Changing a nanobody against the arginine repressor

The target is the arginine repressor from Gammaproteobacteria: MTQAKLLAAFKALLKEERYGSQGEIVEALKQQGFSNVSQSKVSRMLSKHGAVRTRNAKQEMVYCLPAEISVPSAKAPLNQLVLDIQHNDVMVIIRTSPGAAQLIARLLDSVGKKEGVLGTIAGDDTIFIAPLKVSEIDFTLEKVKSLFEAHSVVPDNAE

The starting nanobody, numbered sequentially along its chain: QVQLQESGGGSVQAGGSLTLSCAASGYTDLIYAMGWFRQAPGKENEGVAAISTRTGSTTYADSVKGRFTISRDNAKDTVYLRMNSLKPEDTAIYYCASISYDTLERRFVLYWGQGTQVTVSS

Modelled complex:
């Protein structure tokens, strides 16, 4: 039995939004022919693929996969679209979910020089940030990271 | 916190034009970026265009450069997508999105509109 077939079945089950416990997921997979799957394997798959618990249409708490850039969600915390933020002593680089980089780069343009951002170039899933000053790259990295954390600082111009 | 309402979708012949609008309401001073995404049947979501609310800087997907223009009316909290030289492959549901600071969750949040259909026939 291939790992790819098991993963596909697992993802399909989570899309049903009917399973509220790991034991239920194990049993469903066994009924599909994956007879040697264990709860520890399911637990690792849930963790590896970032599964979360949410309420389904019947208000039951069930496991589901996190949204990609998915339109049915009315809102989502921005940090769910950011995979990595690092620098190479010259530029700060953000890796994002596919399709998210351009919009996130426009946020960075709006926060601007006070967050250490001189400018950005973005593709589909990667953003290159030119720091205001290369010698202050660590400042730029920390300010950029903070935009995606809980309790992030609101720029001053709200009033 | 922020609500987005798209309008302007419809049907048009190939080569034609449409302009989409996205009106924002709520805590609109806390919107830092706005943009458009689209999803065609059987395809993944695709970012189309985005604009910074502070600098006005814009970006476009390669597939729409030279044909689509995003703009913003700062006084009305409205973003527009002017679509020229439309092709059948532009057929999709178009969604407005914003990145805004949410004062209750105390973090930046991505907000979506409900979508508007654009259909381009040959």
């Amino acid at each position: 039995m291939t790992q790819a077939k098991l993963l596909a079945a697992f993802k399909a089950l989570l899309k049903e939004e009917r399973y509220g416990s790991q034991g239920e997921i194990v049993e469903a997979l066994k009924q599909q022919g994956f007879s040697n799957v264990s709860q520890s394997k399911v637990s690792r798959m849930l963790s590896k693929h970032g599964a979360v618990r949410t309420r389904n249409a019947k208000q039951e708490m069930v496991y589901c996969l996190p949204a990609e850039i998915s339109v049915p969600s009315a809102k989502a915390p921005l940090n769910q679209l950011v995979l990595d933020i690092q620098h190479n002593d010259v530029m700060v680089i953000i890796r994002t979910s596919p399709g998210a980089a351009q919009l996130i780069a426009r946020l960075l343009d709006s926060v601007g020089k006070k967050e250490g951002v001189l400018g950005t170039i973005a593709g589909d899933d990667t953003i290159f940030i030119a720091p205001l000053k290369v010698s202050e790259i660590d400042f730029t990295l920390e300010k950029v990271k903070s935009l995606f954390e809980a309790h992030s600082v609101v720029p001053d111009n709200a009033e | 916190q922020v609500q987005l309402q798209e309008s302007g979708g419809g049907s048009v012949q190939a080569g034609g034009s449409l302009t989409l609008s996205c009106a924002a309401s709520g805590y609109t001073d806390l919107i830092y970026a706005m943009g458009w995404f689209r999803q065609a049947p059987g395809k993944e979501n695709e970012g189309v265009a985005a604009i910074s609310t502070r600098t006005g800087s814009t970006t476009y997907a390669d597939s729409v450069k030279g044909r689509f223009t995003i703009s913003r009316d700062n006084a009305k909290d409205t973003v527009y997508l002017r679509m020229n030289s439309l092709k059948p492959e532009d057929t999709a549901i178009y969604y407005c999105a914003s990145i805004s600071y949410d004062t209750l969750e105390r973090r930046f949040v991505l907000y979506w509109g409900q979508g508007t259909q654009v259909t381009v026939s040959s």

Every structure and binding effect described here is a computational prediction, not a measurement.

Q: Binder L110, in CDR3, shares a backbone hydrogen bond with target A76. What happens to binding with L110Y?

A: Predicted binding decreases sharply. Y110 rests against target L81, and the nanobody docks differently, losing that bond. The ring is probably too bulky for the original fit.

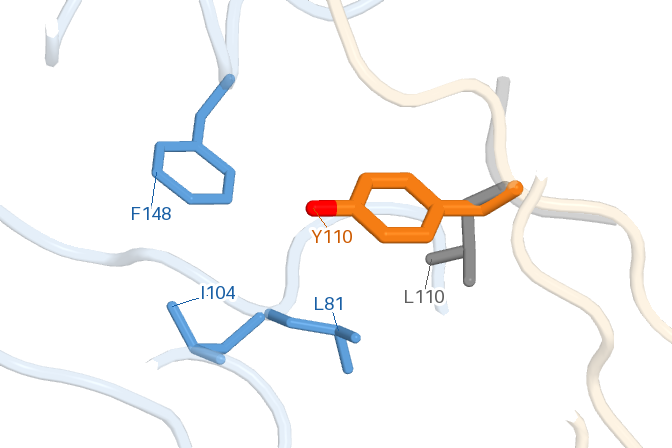
L110Y, old side chain gray and new orange, with target L81, I104 and F148 in blue. In every panel, a dashed line is a polar contact in that particular model; the text goes by what most predictions agree on, which may be fewer bonds.

Q: Binder A33 touches target R106 and L107, S52 bonds to target S110, T59 bonds to target Q102, and D102 pairs with target K75. Do A33L, S52G, T59K and D102G give the target a stronger partner?

A: No, a much weaker one is predicted. No reliable pose emerges, so the new contacts are unknown and no single change can be blamed.

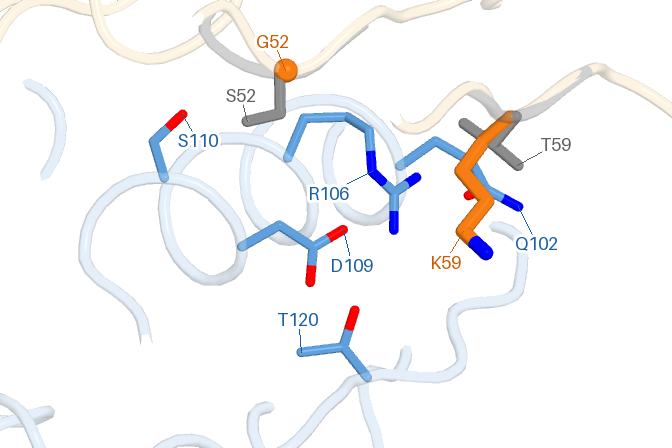
T59K and S52G, laid onto the earlier pose, with target Q102, R106, D109, S110 and T120.

Q: Binder Y32, in CDR1, covers target L107, S110, V111 and P155. Is the binder improved by Y32A?

A: It appears not; predicted binding worsens. Alanine keeps a backbone bond to target S110 but loses the packing, and the pose shifts. The ring seems to anchor this loop.

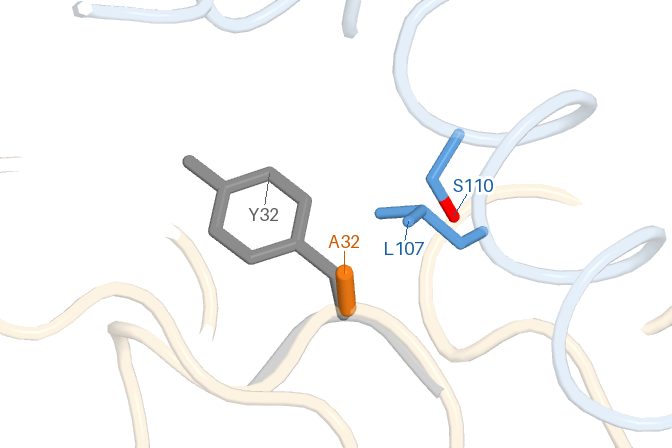
Y32A with target L107 and S110.

Q: Is the interaction likely to be reinforced by Y32E, which replaces that same ring?

A: No, the prediction is that it is undermined. Glutamate only grazes target L107 and S110, and the pose shifts. A charge probably suits this largely nonpolar patch poorly.

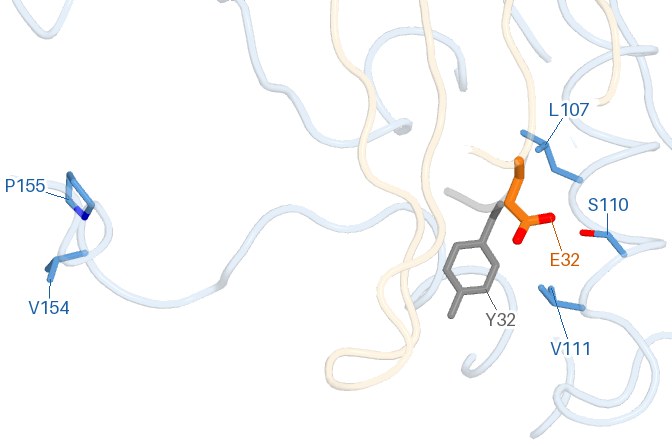
Y32E with target L107, S110, V111, V154 and P155.

Q: Binder L30 and M34 hardly reach the target, while R107 lies against target P77 and A150, and Y111 against target K75. Does the nanobody bind better with L30I, M34A, R107S and Y111H?

A: No, worse, as modelled. I30 and A34 stay marginal and H111 still meets target K75, but S107 loses the arginine's packing. That loss may contribute, as may removing a methionine that usually supports the nanobody's core.

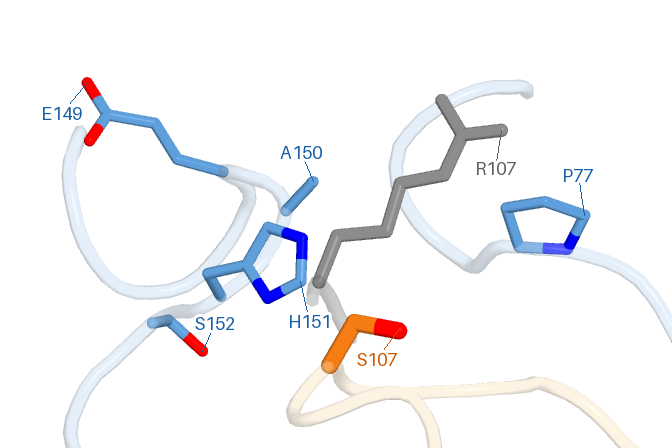
R107S with target P77, E149, A150, H151 and S152.

Q: Binder R54, in CDR2, touches target S110 and bonds to it through its backbone. Could you tell me whether R54S improves affinity?

A: Predicted affinity drops. Serine keeps the touch but not the bond, and binder T59 loses its bond to target Q102. The loop may be seated less firmly.

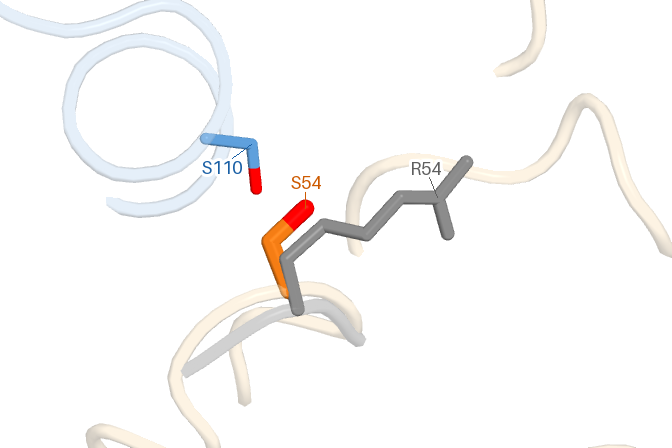
R54S with target S110.

Q: Binder A50 and S52 meet target R106, T55 skims target D109, and the binder's own R106 bonds to target H151 and S152. What happens with A50R, S52F, T55N and R106K?

A: Computed binding decreases greatly. In a shifted pose, R50 bonds to the backbone of target G99, F52 meets target L103 and R106, N55 stays peripheral, and K106 loses the arginine's bonds. Added bulk in CDR2 may displace the binder, though no change is isolated.

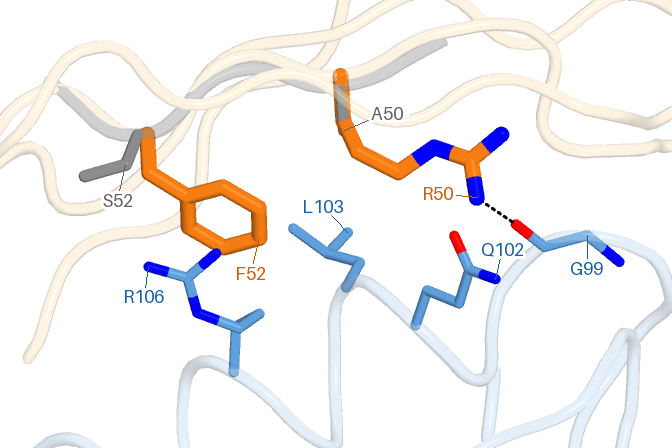
A50R and S52F with target G99, Q102, L103 and R106.

Q: Binder Y32 spans target L107, S110, V111 and P155. Could you check whether Y32T makes a stronger partner?

A: A far weaker one is predicted. Threonine still reaches target L107 and P155 but no longer V111, and binder T53 and R54 lose their bonds to target S110. The ring's breadth probably matters, but the contacts do not clearly explain why threonine fares worse than alanine.

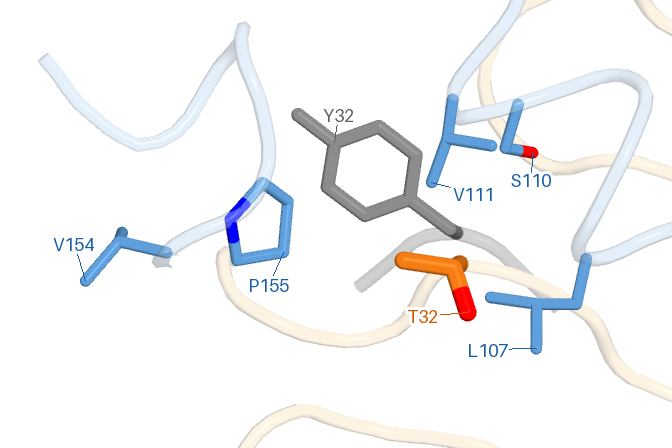
Y32T with target L107, S110, V111, V154 and P155.

Q: Binder I99, in CDR3, nestles among target L78, L103, I104 and L107. Is the binder improved by I99L?

A: It appears not; modelled binding worsens severely. The pose shifts, and both L99 and binder F108 lose their packing against target L78. Since the two side chains are isomers, this hydrophobic patch seems sensitive to shape.

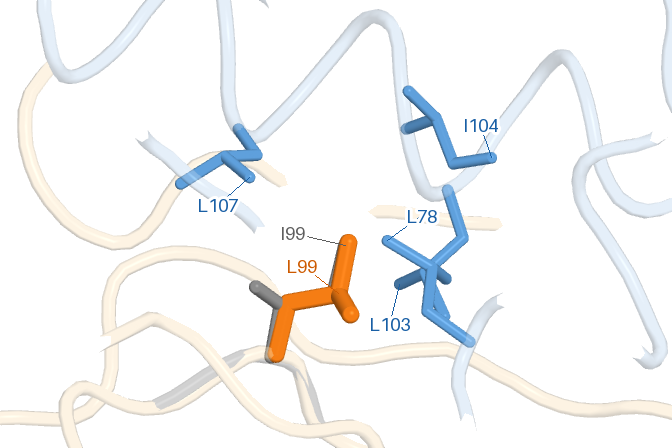
I99L with target L78, L103, I104 and L107.

Q: Binder S52, T53 and R54 bond to target S110, and I99 fills that hydrophobic patch. Are S52E, T53Y, R54E and I99F likely to reinforce the interaction?

A: No, it is expected to be badly undermined. The binder docks differently: E52 forms a salt bridge with target R106, F99 meets target L81, L103 and L107, and Y53 and E54 find no lasting contact. The new bridge apparently cannot offset the disruption.

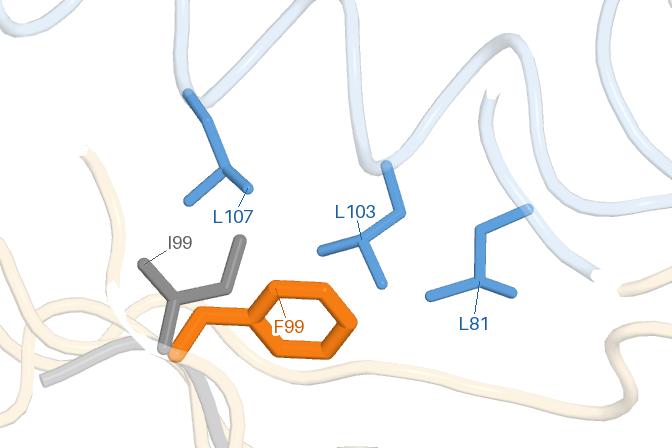
I99F with target L81, L103 and L107.

Q: Binder A50 sits against target L103 and R106. Is binding better with A50G?

A: No, it is predicted to be about the same. Glycine scarcely reaches either residue, while binder A33 trades target L107 for L103. The methyl group seems dispensable, but the starting design remains the current lead.

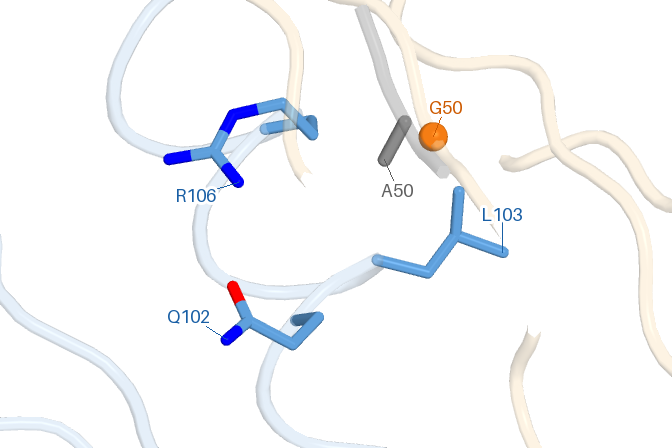
A50G with target Q102, L103 and R106.

Q: Binder A97, in CDR3, only brushes target L103. Would you tell me whether A97S improves affinity?

A: Computed affinity is steady, and the change is not kept. Serine makes the same faint contact, which may explain the tolerance, although binder Y95 parts from target V71.

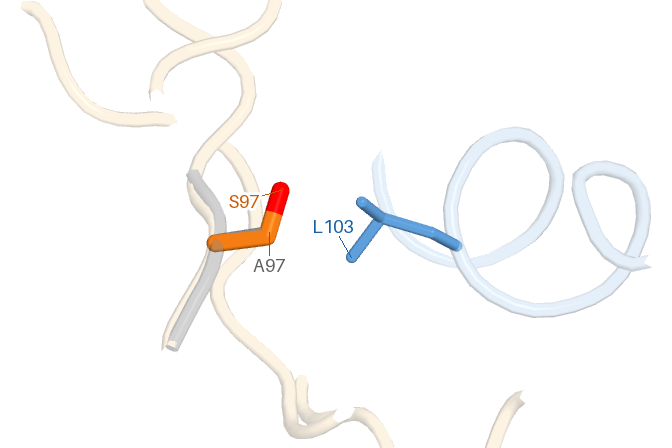
A97S with target L103.

Q: Binder S52 bonds to target S110, T58 grazes target R106, T59 bonds to target Q102, and L110 pairs backbones with target A76. What happens with S52N, T58D, T59D and L110V?

A: Predicted binding increases, and this design becomes the current lead. N52 keeps the bond to target S110, adds one to the backbone of target R106 and touches target D109. V110 keeps its backbone bond and settles against target L78 and L81. D58 stays marginal, D59 touches target Q102 without bonding, and binder Y32 trades target S110 and V111 for V154. N52 and V110 plausibly help, but this round cannot divide the credit.

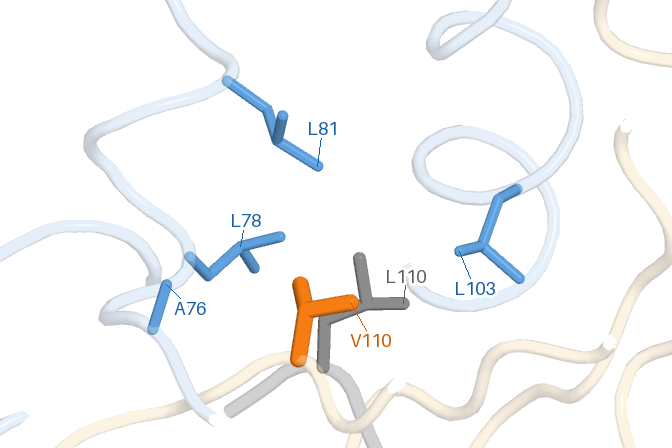
L110V with target A76, L78, L81 and L103.

Q: In the current lead, Y111 lies against target S73 and K75. Does Y111R give the target a stronger partner?

A: Yes, a stronger one is predicted, and the change is carried forward. R111 leans on target K75 despite their like charges. Binder E44 gains contact with target P98, G47 a backbone bond to target D124, and V110 packing against target A76, while binder F37 loses some packing. The local chemistry does not explain the gain; these wider adjustments might.

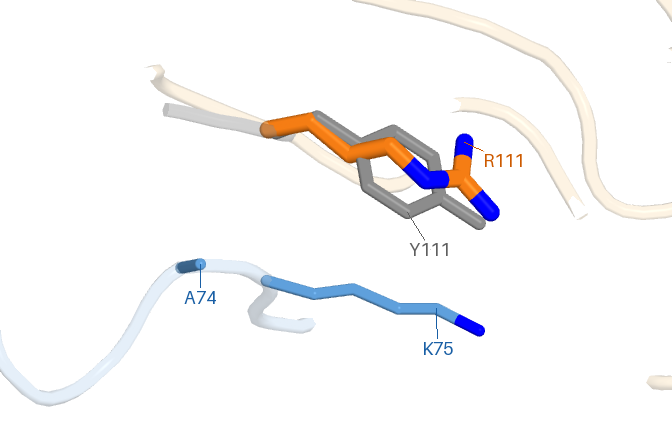
Y111R with target A74 and K75.

Q: Binder I51, in CDR2, makes only glancing contact with target R106. Is the current lead improved by I51W?

A: It appears not; predicted binding is far worse. Tryptophan finds no stable contact, the pose shifts, and binder Y32 and W112 lose packing. This position usually faces the nanobody's core, so a large ring may distort the loop.

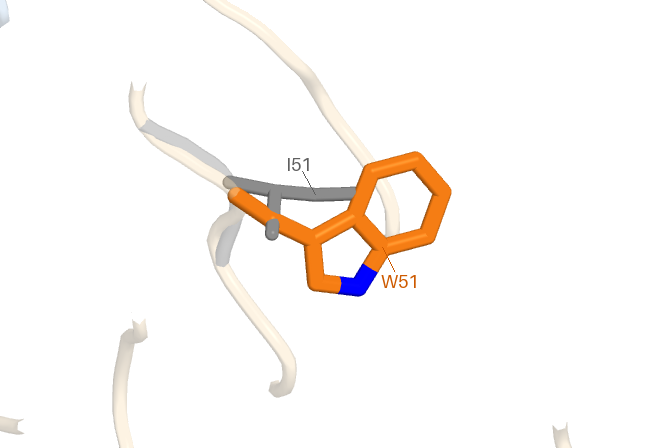
I51W, with no target residue near enough to draw.

Q: Binder R54 now touches target N157, D58 skims target R106, D59 meets target Q102, and binder R106 grips target H151. Are R54K, D58T, D59T and R106S likely to reinforce the interaction?

A: No, it is predicted to be greatly undermined. K54 only brushes target S110, T58 stays marginal, and T59 regains contact with target R106. S106 keeps the backbone bonds to target H151 and S152 but loses the side-chain bond and packing with H151. That loss is a plausible cause, though it is not tested alone.

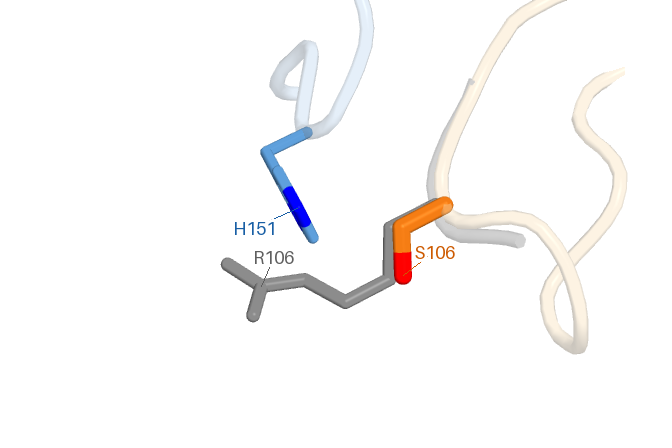
Binder R106S with target H151.

The best design overall carries S52N, T58D, T59D, L110V and Y111R, and is predicted to bind better than the start: QVQLQESGGGSVQAGGSLTLSCAASGYTDLIYAMGWFRQAPGKENEGVAAINTRTGSDDYADSVKGRFTISRDNAKDTVYLRMNSLKPEDTAIYYCASISYDTLERRFVVRWGQGTQVTVSS

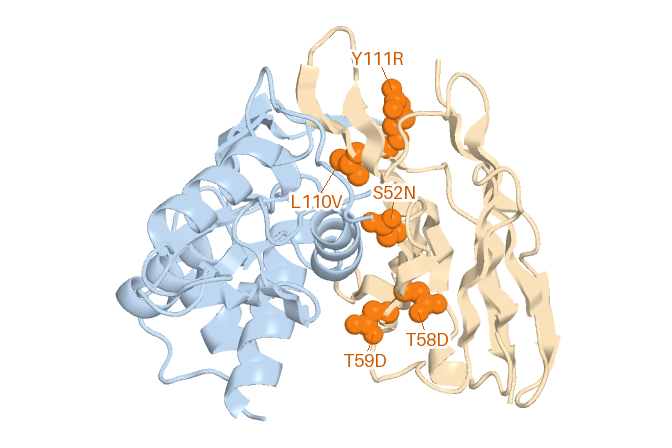
The final complex, target pale blue and binder pale orange, with the changed side chains as orange spheres.

The predictions favor a binder whose CDR3 fits the target's hydrophobic surface around L78, L103 and L107. That means isoleucine at binder position 99, supported by F108, with backbone bonds from binder positions 108, 110 and 112 to target L78, A76 and A74. They also favor keeping the binder's Y32 ring and R54, and placing arginine at 111. Evidence from combined changes supports binder N52 against the target helix, a compact V110, and arginines at 106 and 107. The aspartates at 58 and 59 accompany a gain, but their own contribution is unknown.

The predictions disfavor small or charged replacements for binder Y32, leucine at 99, large rings at 51 or 110 and, less certainly, bulk at 50 and 52. New contacts that come with a displaced pose do not make up for those lost.